# Designing a nanobody against an ArnR1-like winged helix domain

The target is an ArnR1-like winged helix-turn-helix domain-containing protein from Candidatus Lokiarchaeota archaeon.

Target sequence: MEKTAHDPSEKDKETLLSFRYLLGEMGIQMLVAIYRGANTKTAIQLLSGVPMSCVIGRLPVLLNLNLVYQTQEEYHVTEKGIQFLKVTDQD

Starting nanobody, numbered sequentially along the chain: QVQLQESGGGLVQPGGSLRLSCAASGFTISDKLLRWYRQAPGEEREFVAFISSIDDITNYADSVKGRFTISRDNGKNTLYLQMNSLKPEDTAVYFCVAVLSEGIESWGQGTQVTVSS

A model of the two together, with the target as the first chain:
Amino acid sequence: MEKTAHDPSEKDKETLLSFRYLLGEMGIQMLVAIYRGANTKTAIQLLSGVPMSCVIGRLPVLLNLNLVYQTQEEYHVTEKGIQFLKVTDQD
Amino acid sequence: QVQLQESGGGLVQPGGSLRLSCAASGFTISDKLLRWYRQAPGEEREFVAFISSIDDITNYADSVKGRFTISRDNGKNTLYLQMNSLKPEDTAVYFCVAVLSEGIESWGQGTQVTVSS
């Protein structure tokens, strides 16, 4: 039987859920597209349906929240990003 | 020392099947995000599939959905890609990738898959 006073994963889930308000619908749809394998700005635009100006503006938010990471010009979902999609029922 | 080694590639006729393996050494795969990528000559790398340590959630590129299956065996420390109903456009070098931490990836050397009559 657990005897810990606090579960860090529950605090992490609460923090993750709060990211919905920073991302908005467009940010979430971009993350869903990256989750499904879109790894360039053009692929993210095409798969998410989000306009390119919004893709460009929202990618820094996804990076700063550590929901995606970047290698060169490619964007990839993190485990934290996958967990966010799971807890928000977007996977 | 961290290494990934792919195997199982080869020449196959259209409609055939192959199973790729990716053996990991120097780290355990059980808590890692694992991916397959492919690259055809003269083209950019293309995402194929991933498997997450979170409930073994999987996802696939649309071009391979229903034909390819990613899986892993944590006991053998090995990632797999089962490829069915292969098409000539699946011809590529296939790479396995482990995300060791955000921004840090370990890549295998790749295994050639050729689908040709």

All structures and binding outcomes here are computed predictions rather than measurements.

1. The nanobody's I57, in CDR2, rests against target I82 and K86. In what direction, if any, would I57W move predicted binding? Result: sharply downward. No reliable binding arrangement emerges. Tryptophan is much bulkier than isoleucine and probably cannot fit against this target helix, so the starting design stays.

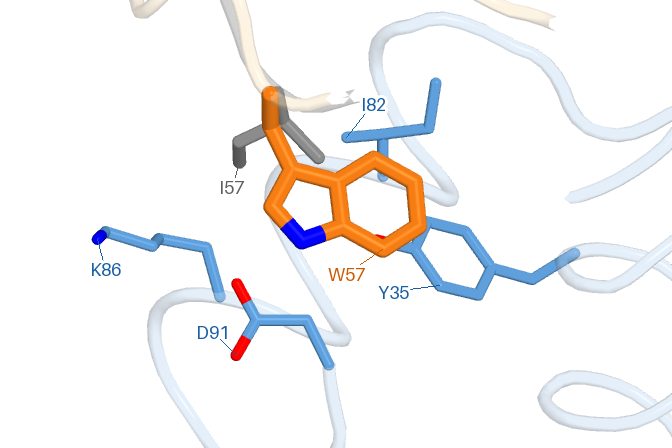
I57W overlaid on the earlier pose near target Y35, I82 and K86, with old side chains gray, new ones orange and target residues blue in all close-ups. These views use one predicted model apiece and draw its polar contacts as dashes; the discussion ignores those that don't recur across predictions.

2. Nearby in CDR2, I54 lies against target E79 and Q83. What does I54G do to the modelled strength of the complex? Result: it weakens it greatly. The model cannot place this variant with confidence. Glycine removes the side chain and frees the backbone, and either effect could unsettle the loop.

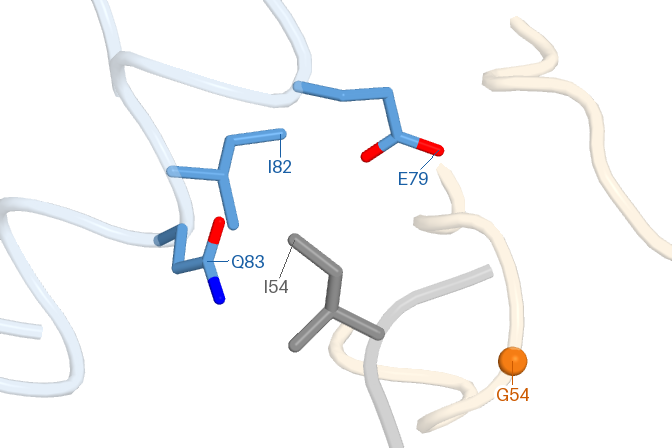
I54G overlaid on the earlier pose, with target E79, I82 and Q83.

3. R35 in CDR1 hydrogen bonds to target Y69 and the V77 backbone, and leans on H76. In CDR3, V99 contacts Y69 and G103 grazes it. Does combining R35K, V99A and G103Y improve predicted binding, or is it a liability? Result: it's a liability. The pose becomes uncertain. Lysine may be unable to reproduce arginine's hydrogen bonds, but the three changes cannot be judged separately.

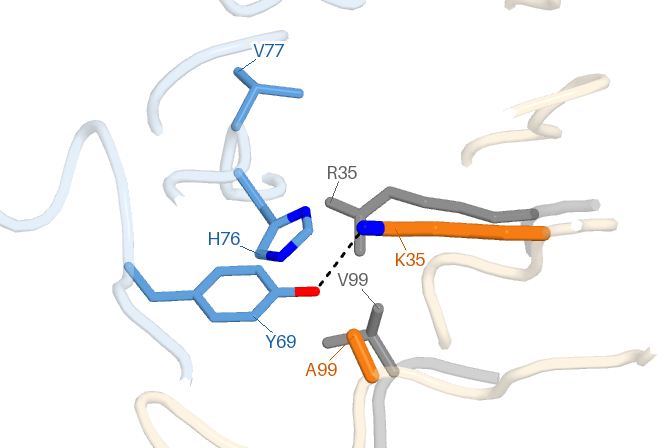
R35K and V99A beside target Y69, H76 and V77.

4. E102 in CDR3 sits against target N66 and T78. Does E102L leave predicted binding unchanged? Result: no, it goes down. Leucine only brushes N66, and the nanobody's F47 loses contact with target R36. A purely hydrophobic side chain seems a poor match for this polar patch.

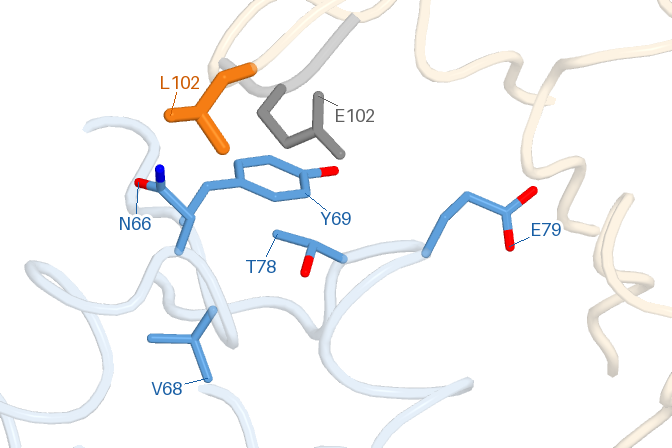
E102L with target N66, Y69, T78 and E79.

5. In CDR2, F50 contacts target Y35, V77 and I82, S53 hydrogen bonds to E79, and D55 forms a salt bridge with K86. Is predicted binding lost with F50M, S53A and D55E together? Result: no, it's gained. M50 keeps the same partners, A53 lies against E79 and retains the backbone hydrogen bond, and E55 preserves the salt bridge. The nanobody's I54 gains a backbone bond to E79 while S52 loses its bond there, and L33 reaches target T78. The loop may sit better, though no single change can take the credit. All three carry forward into the best design so far.

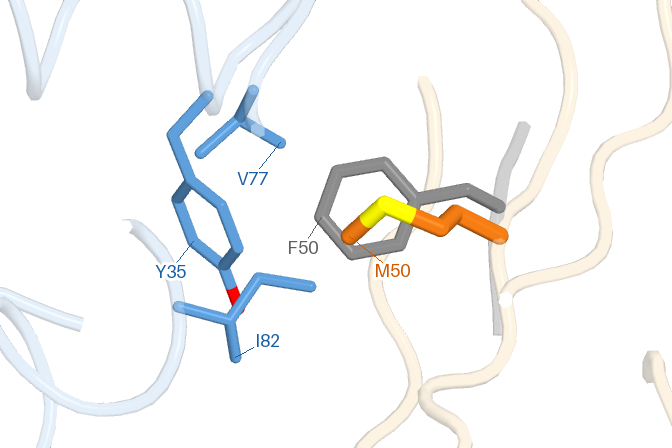
F50M beside target Y35, V77 and I82.

6. I54 now touches target H6, E79 and Q83, and its backbone bonds to E79. In what direction, if any, would I54R move predicted binding? Result: no direction; it stays about put. Arginine keeps the backbone bond and the Q83 contact and adds a salt bridge to E79, but no longer touches H6. The gain and loss may cancel, and I54 stays.

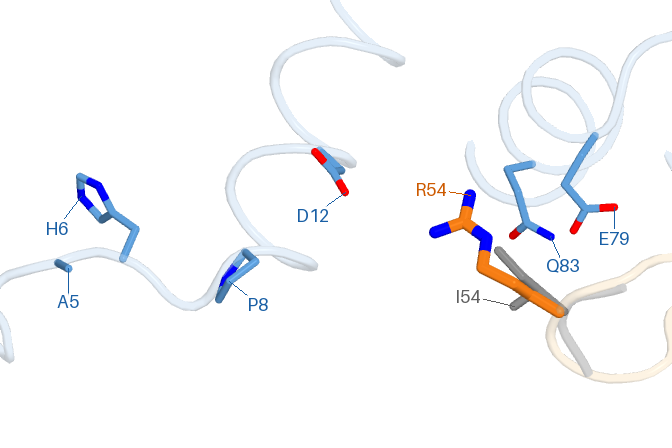
I54R with target H6, E79 and Q83.

7. E105 in CDR3 hydrogen bonds to target Y69 and lies against Y69 and T71. What does E105K do to the modelled strength of the complex? Result: it weakens it severely. No dependable pose is found. Glutamate can accept a hydrogen bond from the tyrosine hydroxyl and charged lysine cannot, which likely contributes.

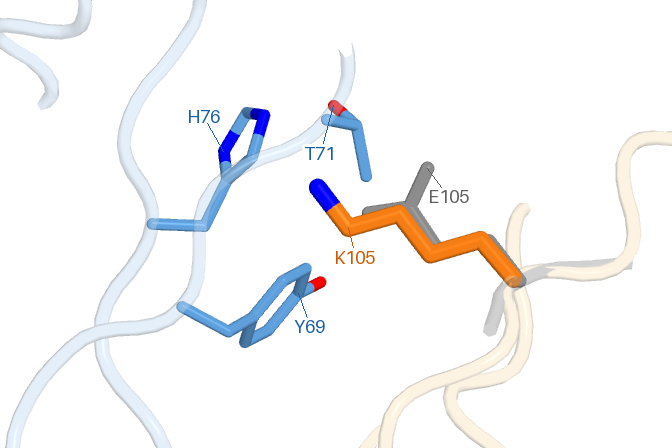
E105K overlaid on the earlier pose, with target Y69, T71 and H76.

8. G103 in CDR3 only skims target Y69, Q70 and T71. Does G103P improve predicted binding, or is it a liability? Result: it improves binding. Proline settles against Y69, and the nanobody's E102 gains a hydrogen bond to the target's E79 backbone. E102 lets go of target N66, and L33 of target T78. Proline's ring plausibly stiffens the loop while giving the tyrosine a surface to rest on. This variant becomes the best design so far.

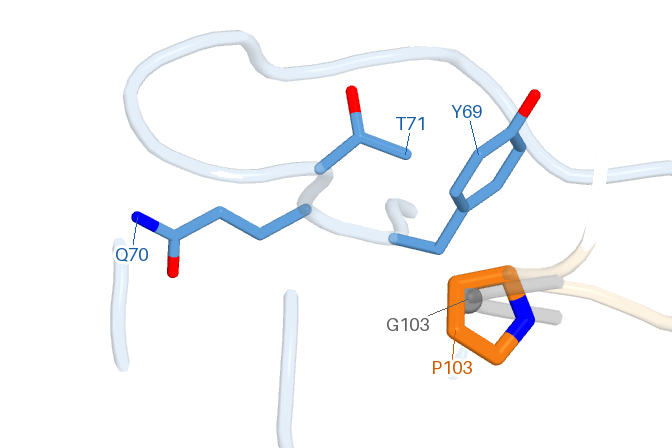
G103P beside target Y69, Q70 and T71.

9. L33 in CDR1 makes a hydrophobic contact with target I82. Does L33N leave predicted binding unchanged? Result: no, it drops a long way. Asparagine hardly reaches E79 or I82, and the nanobody shifts on the target. The two side chains are similar in size, which suggests that leucine's nonpolar character matters here.

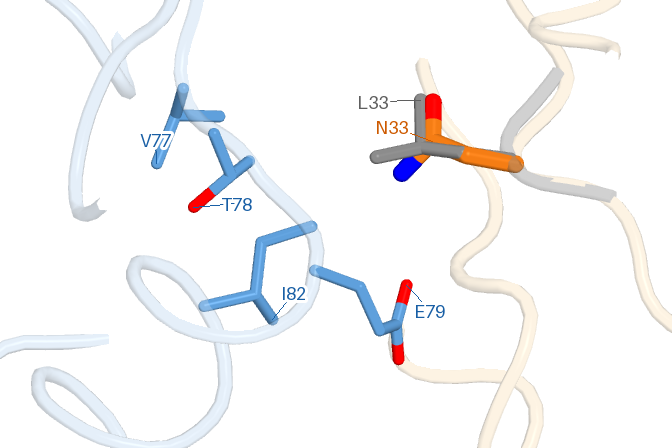
L33N with target V77, T78, E79 and I82.

10. I54 contacts target E79 and Q83, E102 touches Y69 and T78 and bonds to the E79 backbone, and P103 rests on Y69. Is predicted binding lost with I54R, E102Y and P103I? Result: yes, it declines steeply. The model finds no convincing placement. I54R alone was neutral in an earlier design, so suspicion falls on the two CDR3 changes, though neither is isolated.

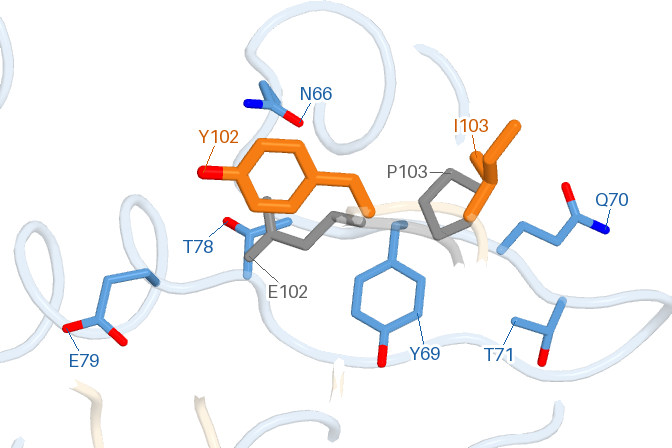
E102Y and P103I overlaid on the earlier pose, with target N66, Y69, T78 and E79.

11. P103 has target Y69 as its partner. In what direction, if any, would P103H alone move predicted binding? Result: downward. Histidine leaves Y69 and only grazes Q70 and T71. The nanobody's E102 now bonds to target N66, giving up Y69, T78 and the E79 backbone. This supports the idea that proline helps position its neighbor.

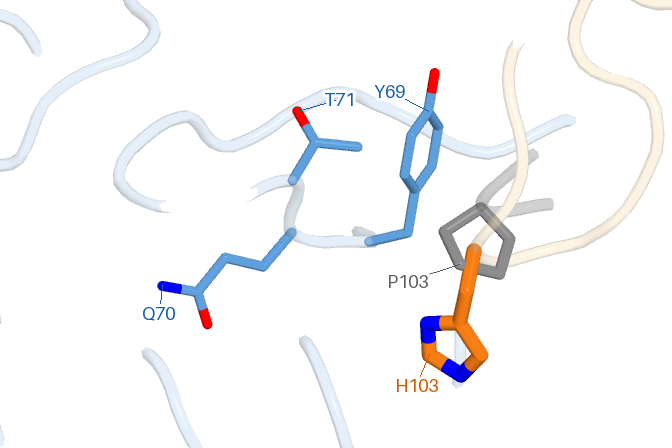
P103H beside target Y69, Q70 and T71.

12. L33 touches target I82 and V99 touches Y69, while E55 pairs with K86 but also sits near the like-charged target D7. What do L33Y, E55K and V99Y do to the modelled strength of the complex? Result: they weaken it greatly. The pose is no longer trustworthy. The tyrosines could crowd the interface and lysine could repel K86, but their shares are unknown.

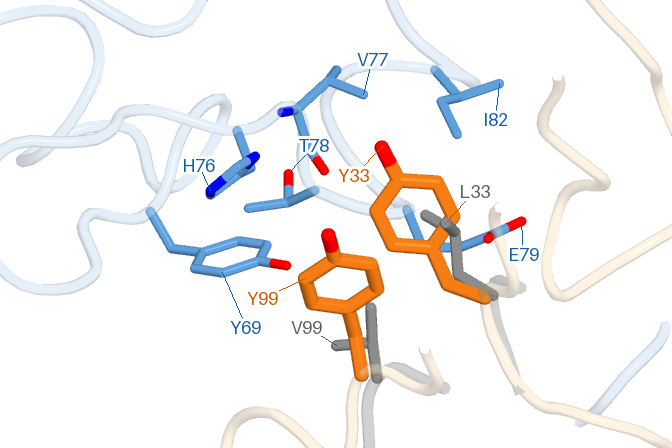
L33Y and V99Y overlaid on the earlier pose, with target Y69, H76 and I82.

13. I54 lies along target E79 and Q83, E55 pairs with K86, and E105 hydrogen bonds to Y69. Does combining I54G, E55N and E105D improve predicted binding, or is it a liability? Result: it's a major liability. No credible complex is modelled. I54G was already very damaging alone and may be enough to explain this, so we learn little about the other two.

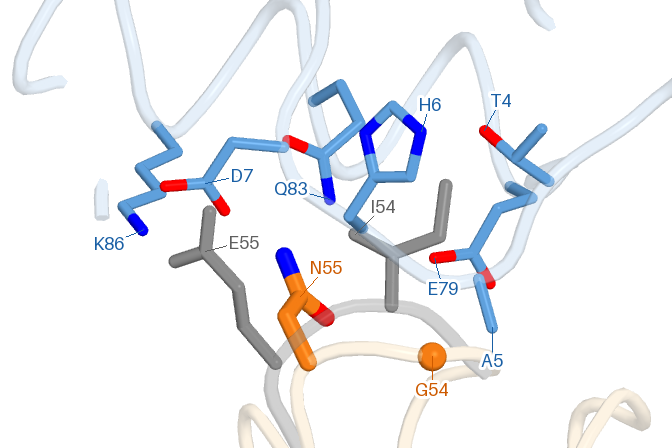
I54G and E55N overlaid on the earlier pose, with target D7, E79, Q83 and K86.

14. In the CDR2 region, S52 touches target I82, T58 grazes Y35, and N59 lies against Y35 and bonds to its backbone. Do S52D, T58L and N59V leave predicted binding unchanged? Result: no, it falls heavily. The nanobody's position becomes uncertain. Aspartate brings a charge next to hydrophobic I82, and valine cannot make asparagine's side-chain hydrogen bonds. Both are plausible causes, but neither is tested alone.

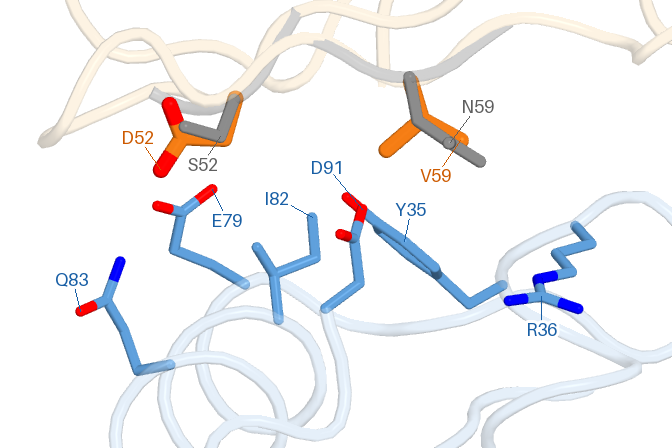
N59V and S52D overlaid on the earlier pose, with target Y35, E79 and I82.

15. S52 is a small residue lying against target I82. Is predicted binding lost with S52I alone? Result: yes, by a wide margin. The model cannot settle on a pose. Although isoleucine suits a hydrophobic neighbor chemically, there is probably too little room for its branched side chain.

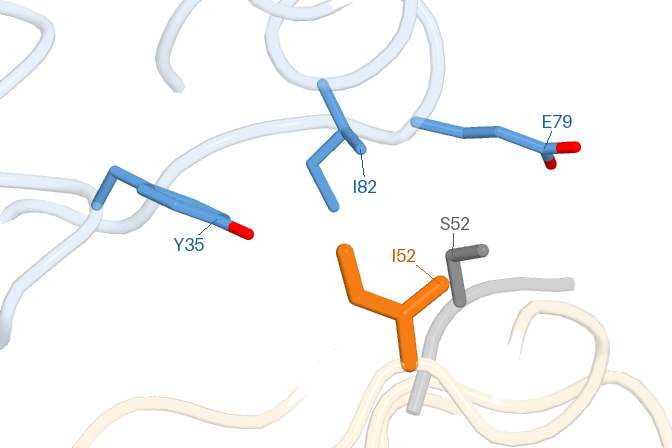
S52I with target Y35, E79 and I82.

16. M50 in CDR2 rests against target Y35 and I82. In what direction, if any, would M50S move predicted binding? Result: upward. Serine only just reaches Y35 and makes no new contacts, so the contacts do not explain the gain. A smaller residue might ease crowding. S50 joins the best design so far.

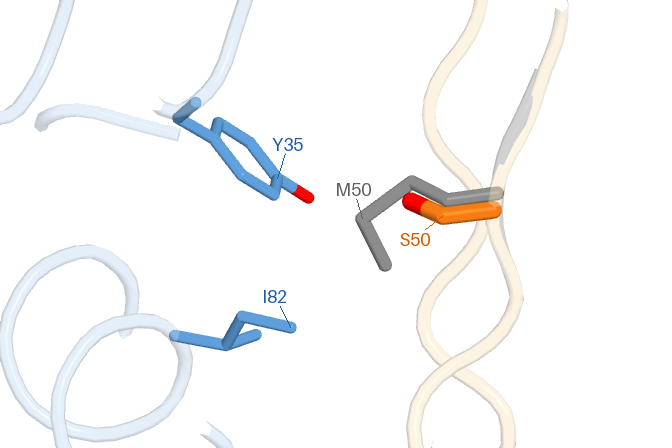
M50S beside target Y35 and I82.

17. I54 now lies against target E79 and Q83 and bonds to both through its backbone. What does I54K do to the modelled strength of the complex? Result: nothing notable. Lysine keeps the backbone bonds without the close packing, and the nanobody's R45 loses its salt bridge to target E74. Alongside I54R and I54G, this suggests that the backbone does much of the work and may need a side chain to hold its shape. I54 stays.

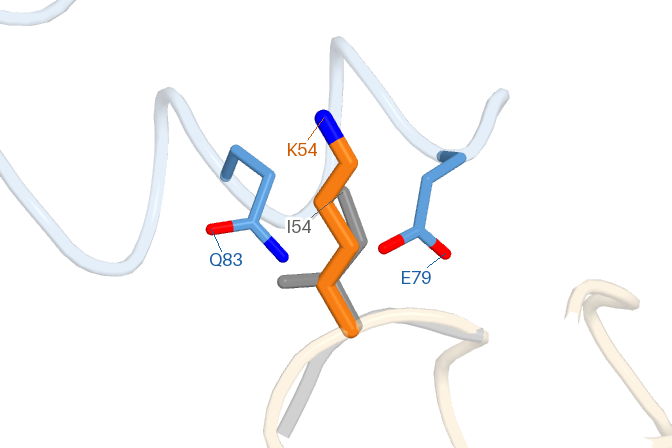
I54K with target E79 and Q83.

18. L33 contacts target I82, E55 pairs with K86, and N59 bonds to the Y35 backbone. Does combining L33D, E55L and N59G improve predicted binding, or is it a liability? Result: it's a serious liability. No reliable arrangement remains. Each change removes chemistry used in an existing contact. L33D echoes the polar swap L33N, but its part cannot be separated from the others.

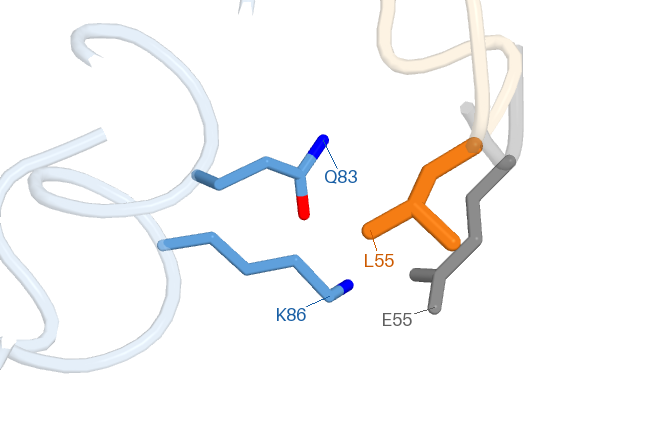
E55L overlaid on the earlier pose, with target Q83 and K86.

19. E55 forms a salt bridge with target K86. Does E55D, a return to the starting residue, leave predicted binding unchanged? Result: yes, essentially unchanged. The shorter aspartate only brushes Q83 and K86, so a close salt bridge appears dispensable when the negative charge remains. E55 is kept.

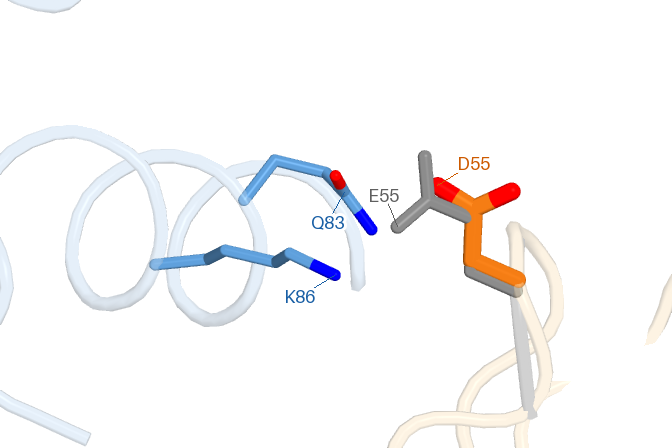
E55D beside target Q83 and K86.

The overall best design is variant 16, which differs from the start by F50S, S53A, D55E and G103P. Its modelled interface is confident, and it is predicted to bind far better than the starting nanobody.

Final sequence: QVQLQESGGGLVQPGGSLRLSCAASGFTISDKLLRWYRQAPGEEREFVASISAIEDITNYADSVKGRFTISRDNGKNTLYLQMNSLKPEDTAVYFCVAVLSEPIESWGQGTQVTVSS

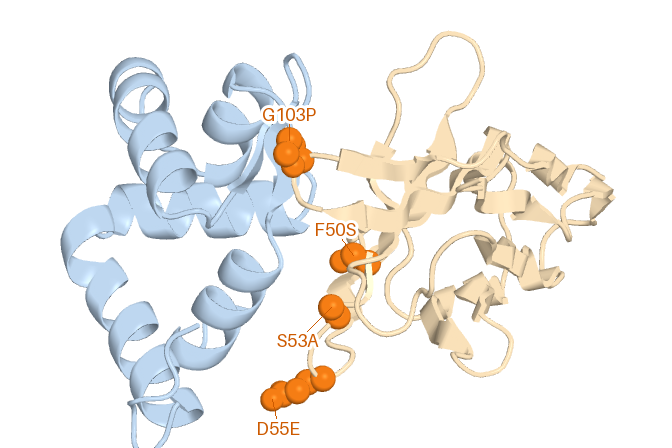
The final complex, with the target pale blue, the nanobody pale orange and the side chains that differ from the start as orange spheres.

So what does this target want? Along its helix bearing E79, I82, Q83 and K86, the predictions favor modestly sized side chains: nonpolar leucine at nanobody position 33, small serine at 52 and isoleucine at 57, all meeting I82. Serine is preferred to methionine at 50. The backbone at 53 and 54 bonds to target E79, with isoleucine, arginine and lysine performing similarly at 54. Either acidic residue serves at 55.

Around target Y69, the predictions favor proline at nanobody position 103, flanked by hydrogen-bonding glutamates at 102 and 105. R35 and V99 also meet Y69, and N59 bonds to the target's Y35 backbone, though these were only changed in combination. The untested framework residues Y37, R45 and F47 contact target H76, E74 and R36, respectively.

The predictions argue against added bulk at nanobody positions 52 and 57, a polar residue at 33, glycine at 54, leucine at 102, histidine at 103 and a charge reversal at 105.